A tryptophan sits on a strand of our target, a bacterial low molecular weight phosphatase family protein. That strand and the target's first helix form most of the site for an 88-residue minibinder. All structures and binding effects here are model predictions, so experiments might show something different.

Here is the target: MIEAAVLRSLAPKHILFLCVANSARSQMGEGIARSMASEVVRISSAGSEPTVVHPQAINALSEVGIDISGHASSEAISVEGTVDAVITLCAEEVCPAWLEPAWRLHWGLPDPAHSGDTLEQEVTAFRAVRDELIRRLTVLFLGTCE

And here is the starting binder: SEEMLRLERELFGDLTRESLAAFLREFLELEEEEIEEDLAVIAAGAMFAYMKRNGMPLVTFTYDEDDPDFPREVREFAKEFLARLEAQ

Each candidate mutates the best binder so far, which we call the template.

## Candidate 1: R9K

R9, on the binder's first helix, only grazes target T144. The R9K variant is predicted to be about as able to bind as the template, which stays. Lysine keeps the positive charge and merely brushes target E146.

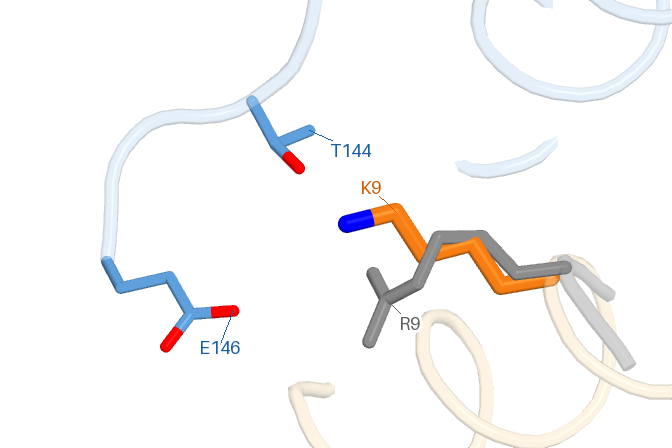
R9K beside target T144 and E146, with the old side chain gray, the new one orange and target residues blue. In every panel, a dashed line is a polar contact in that particular model; the discussion ignores those that don't recur across predictions.

## Candidate 2: G45W and A49F

Both small residues sit on the binder's third helix, brushing target L10, and G45 also skims target V6 and W103. Following these mutations, the target is expected to be bound far worse. Both rings reach L10, and the tryptophan also meets target V6 and S9, but the binder's first helix loses contacts. The added bulk probably crowds it aside.

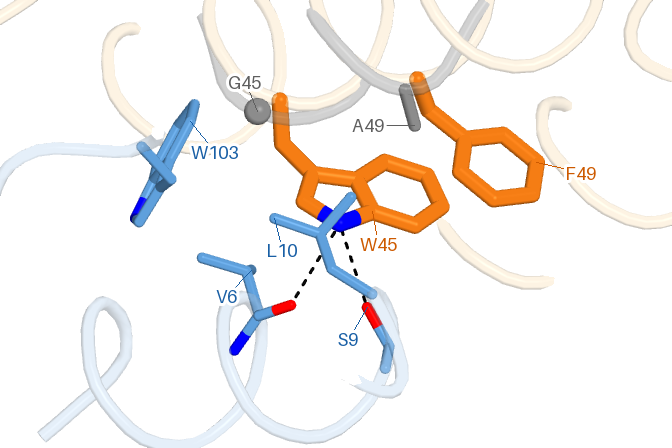
G45W and A49F with target V6, S9, L10 and W103.

## Candidate 3: R9E

Now the arginine grazing target T144 becomes an acid. Carrying R9E, the binder is predicted to be much the same, so the template stands. Glutamate finds no lasting contact, and charge seems to matter little here.

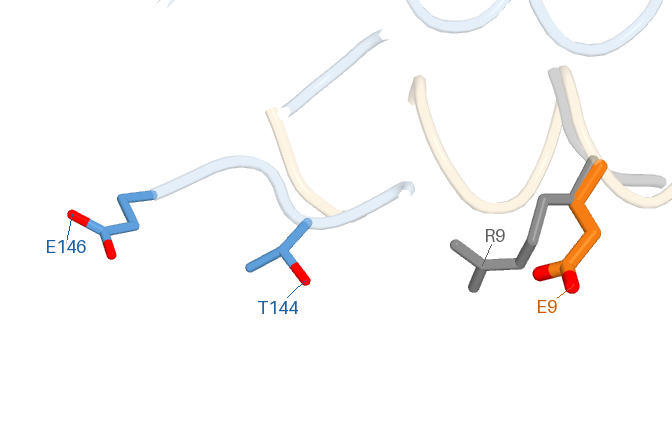
R9E near target T144 and E146.

## Candidate 4: L5Y and D14N

Binder L5 lies against target I2 and T144, while D14, in a loop, has no steady partner. The computed outcome is a more stable complex, and this becomes the template. Tyrosine keeps leucine's contacts, adds target M1 and A5, and hydrogen-bonds to the M1 backbone. Its longer reach and hydroxyl plausibly explain the gain, though we cannot separate it from D14N.

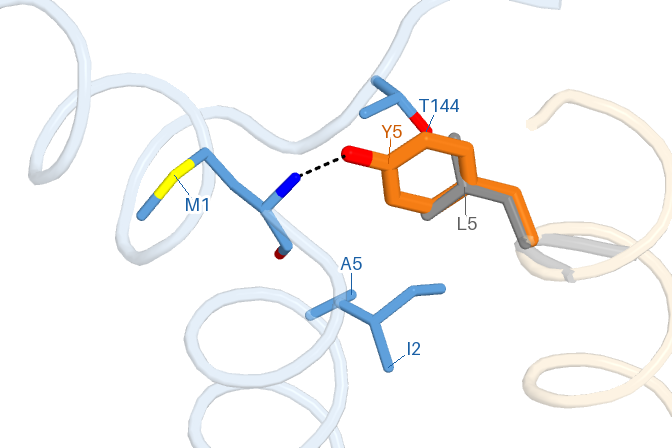
L5Y among target M1, I2, A5 and T144.

## Candidate 5: F12L and R53M

Binder F12 rests on target V6 and S9, and R53, on the third helix, just reaches that serine. The modelled interaction suffers badly. Neither replacement holds a contact. Leucine may be too short to fill in for the ring, although R53M could share the blame.

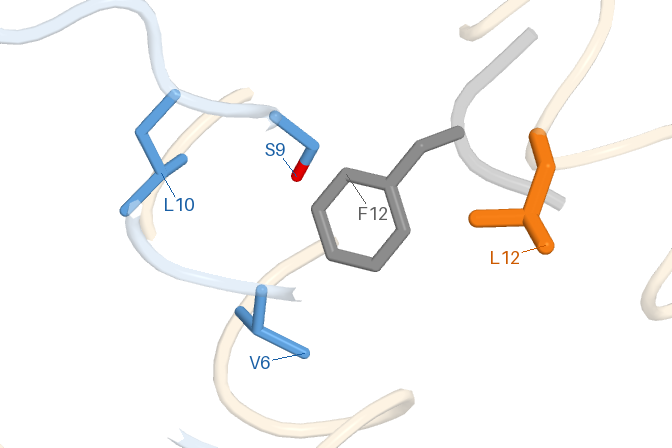
F12L with target V6, S9 and L10.

## Candidate 6: E8F and I42F

Binder E8 touches target A5 and V6 and hydrogen-bonds to S9, while binder I42 leans on target I2. This variant is predicted to be far less able to bind. F8 spreads along the target helix without the hydrogen bond, F42 hardly reaches I2, and binder Y5 and F12 both give up some packing. Two new rings may be more than this space accepts.

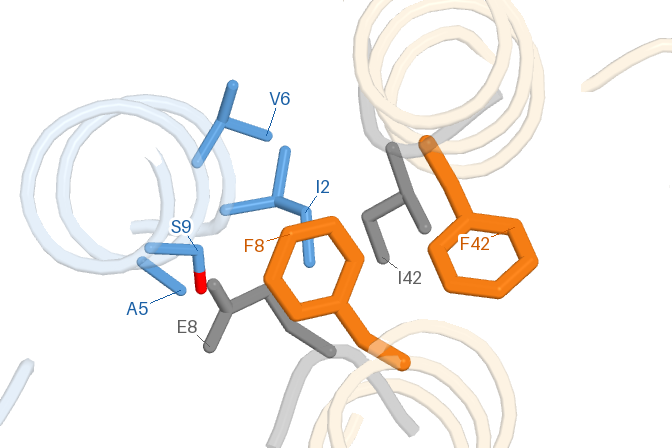
E8F and I42F with target I2, A5, V6 and S9.

## Candidate 7: E8I and R9G

Again we replace E8, the partner of target A5, V6 and S9, along with R9, which skims target T144 and E146. Following these mutations, the target is expected to be bound far worse. No reliable placement of the binder emerges, so we have no contacts to consult. One possibility is that flexible glycine loosens its first helix.

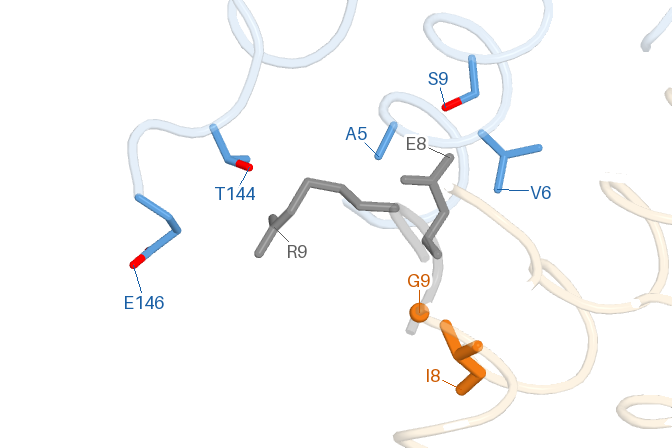
E8I and R9G laid onto the template's pose, with target A5, V6, S9, T144 and E146.

## Candidate 8: E8I and K79E

The same mutation opposite target A5, V6 and S9 now comes with one at K79, a fourth-helix residue without steady target contact. Carrying both, the design is predicted to be a stronger binder, and becomes the template. I8 trades the hydrogen bond for nonpolar packing across target I2, A5 and V6, a likely match for that greasy patch. Neither mutation is tested alone, but the comparison points to R9G as the previous candidate's problem.

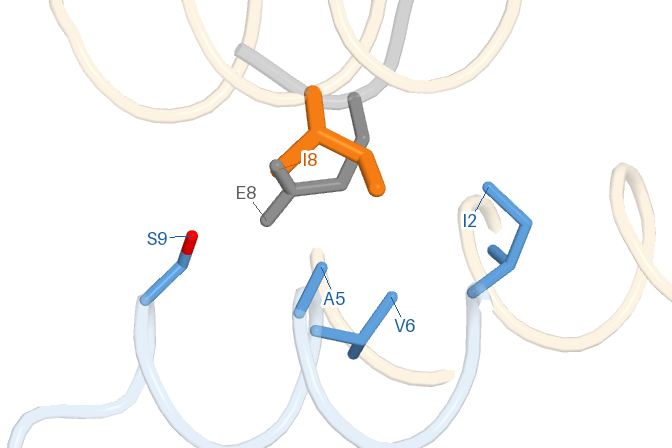
E8I facing target I2, A5, V6 and S9.

## Candidate 9: Y5R and Y63I

Binder Y5 engages target M1, I2, A5 and T144. Y63, in a binder loop, lies on target E3 and L105 and forms backbone hydrogen bonds with R104 and H106. The computed outcome is a greatly destabilized complex, with no dependable pose. Removing rings from both parts of the site may be the cause, but we cannot apportion it.

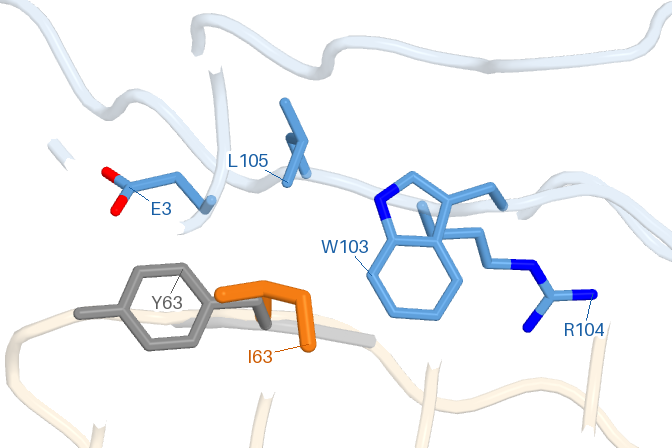
Y63I with target E3, W103, R104 and L105.

## Candidate 10: R9Y and K52H

Binder R9 brushes target E146, and K52, on the third helix, forms a salt bridge with target D84. The predicted interaction suffers heavily. Y9 finds no partner, H52 scarcely reaches D84, and binder Y5 loses its hydrogen bond. Histidine is shorter than lysine and mostly neutral, so the missing salt bridge is the likelier culprit, though R9Y may contribute.

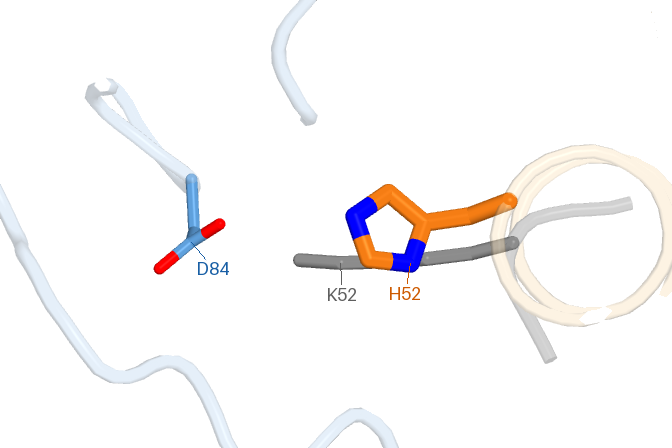
K52H beside target D84.

## Candidate 11: T62W

T62, in the binder loop, rests against target R104. The T62W variant is predicted to be less able to bind. Tryptophan adds contact with target H106, but binder V41 leaves target W103, and binder E65 approaches the similarly charged target E3. Those shifts may outweigh the extra packing.

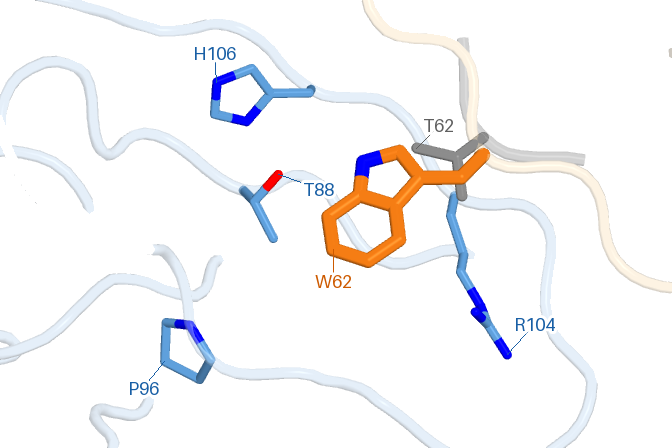
T62W with target T88, P96, R104 and H106.

## Candidate 12: F70Y

F70, on the binder's fourth helix, has no regular contact with the target. Following F70Y, the target is expected to be bound better, and we take this as the template. Tyrosine only grazes target W103, while binder F61 loses its packing there and its backbone hydrogen bond to target R104. The contacts do not explain this gain.

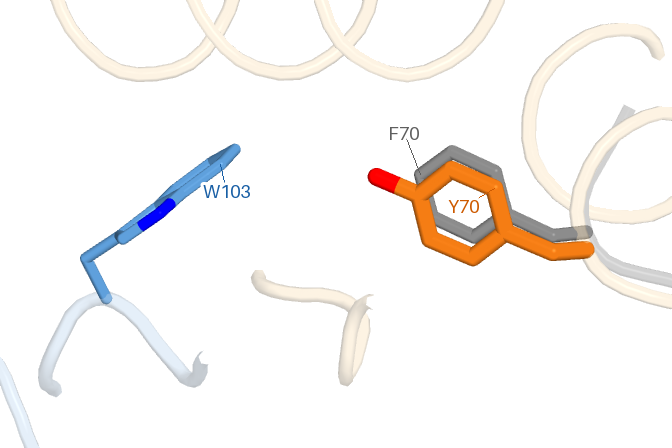
F70Y near target W103.

## Candidate 13: T62W

On the new template, T62 still lies against target R104. Carrying T62W, the design is again predicted to be a weaker binder. This time tryptophan touches only R104, and binder T60 exchanges contacts, losing target A102 and its hydrogen bond to R104. In both settings, the bulky ring seems to disturb other binder residues.

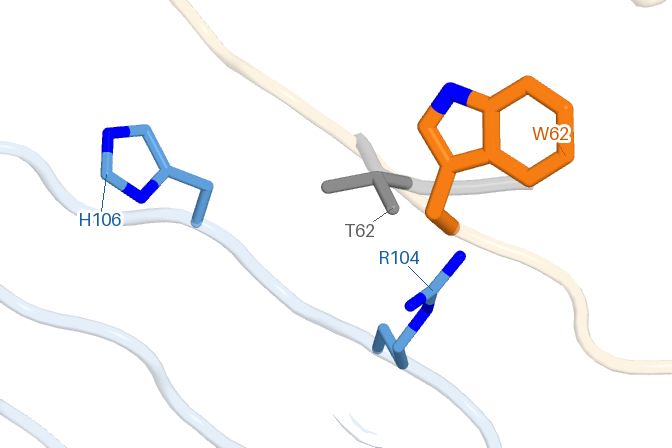
T62W with target R104 and H106.

## Candidate 14: D64P

Further along the binder loop, D64 sits against target H106. The computed outcome of D64P is a less stable complex. That contact goes, as do those of binder L58 with target P101 and binder T60 with target A102 and R104. Binder F61 regains its contacts, suggesting that proline's rigid backbone reshapes the loop.

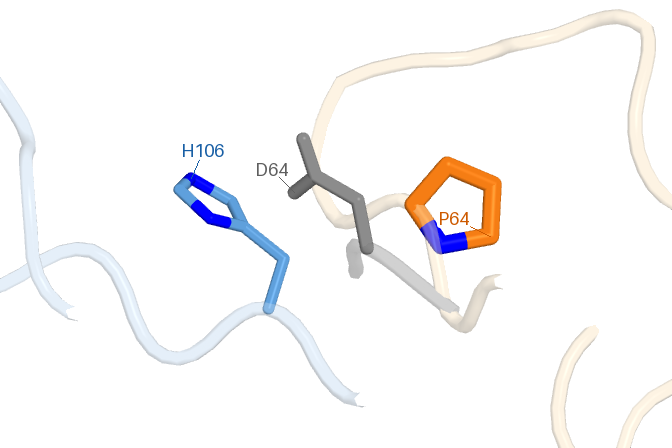
D64P beside target H106.

## Candidate 15: F12A

In this template, binder F12 leans only on target S9. With F12A, the modelled interaction suffers severely, and the binder cannot be placed with confidence. This single mutation shows that the ring matters more than its modest contact suggests, perhaps because it also braces the binder's own helices.

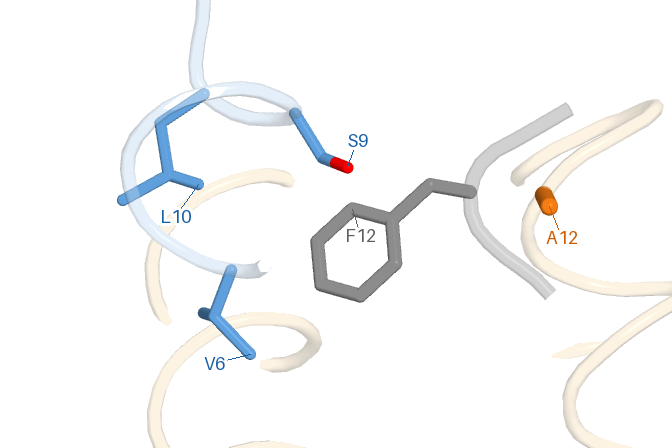
F12A laid onto the template's pose, with target V6, S9 and L10.

## Candidate 16: F48A

From the binder's third helix, F48 touches target L10, A102 and W103. The F48A variant is predicted to be far less able to bind. Alanine retains only W103, and binder M4 and Y5 lose contacts at the start of the target chain. By spanning the target's helix and strand, the ring probably seats the whole binder.

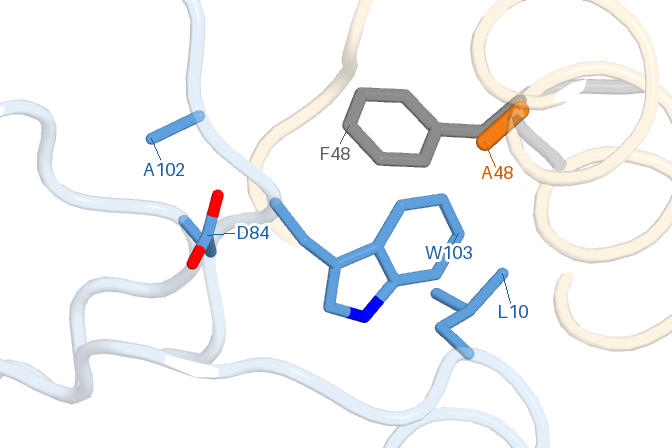
F48A with target L10, D84, A102 and W103.

## Candidate 17: Y5F and T60E

Binder Y5 hydrogen-bonds to the target's M1 backbone and nestles among M1, I2, A5 and T144. Binder T60 touches target A102 and hydrogen-bonds to R104. Following these mutations, the target is expected to be bound far worse. E60 gains a salt bridge to R104, but F5 holds no steady contact. The hydroxyl may anchor the ring, although T60E could also shift the binder.

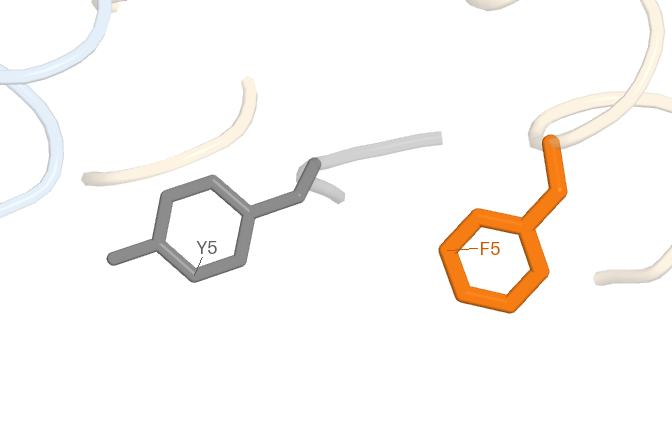
Y5F with the old binder laid onto the new pose, and no target residue close enough to draw.

## Candidate 18: I8V and L58Y

Binder I8 covers target I2, A5 and V6, and L58, in the binder loop, meets target P101. Carrying both mutations, the design is predicted to be a weaker binder. Tyrosine keeps P101, while valine reaches only V6. The shorter side chain is the more visible cause, though it is not isolated.

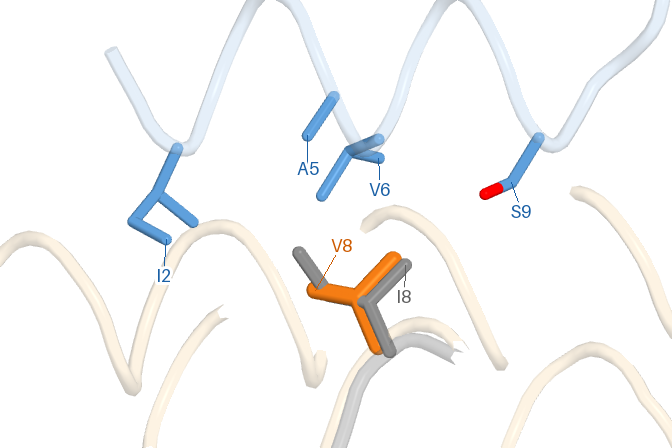
I8V with target I2, A5, V6 and S9.

## What this target wants

Our best design is candidate 12, carrying L5Y, E8I, D14N, F70Y and K79E. It is predicted to bind far better than the start, with a confidently modelled interface.

Here is its sequence: SEEMYRLIRELFGNLTRESLAAFLREFLELEEEEIEEDLAVIAAGAMFAYMKRNGMPLVTFTYDEDDPDYPREVREFAEEFLARLEAQ

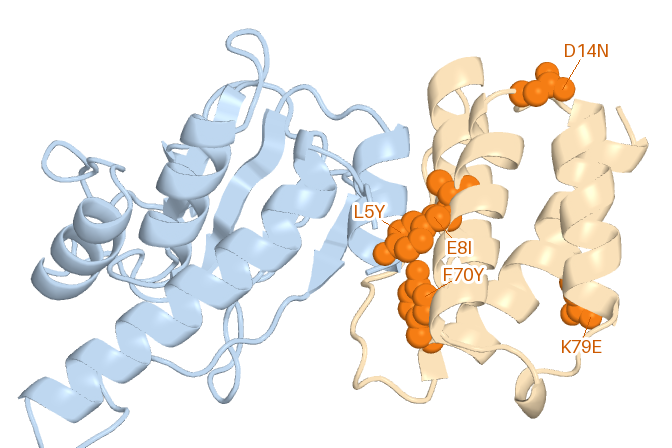
The final complex, with the target pale blue, the binder pale orange and the side chains changed from the start as orange spheres.

Along the target's first helix, the predictions favor a fitted nonpolar face: a tyrosine at binder position 5 that can hydrogen-bond to target M1, an isoleucine at 8 and a phenylalanine at 12. From the binder's third helix, they favor a ring at 48 between target L10 and W103, and probably a long, positive side chain at 52 for target D84. The two phenylalanines have the clearest support, since each is removed on its own.

Along the target's strand, they favor a loop that pairs backbones through binder Y63, with threonine retained at 60 and 62. Tyrosine is preferred at binder position 70 for unclear reasons, and position 9 accepts either charge. They argue against tryptophan at 62 and proline at 64 and, less certainly because the mutations come in pairs, against glycine at 9 or extra rings at 8, 42, 45 and 49.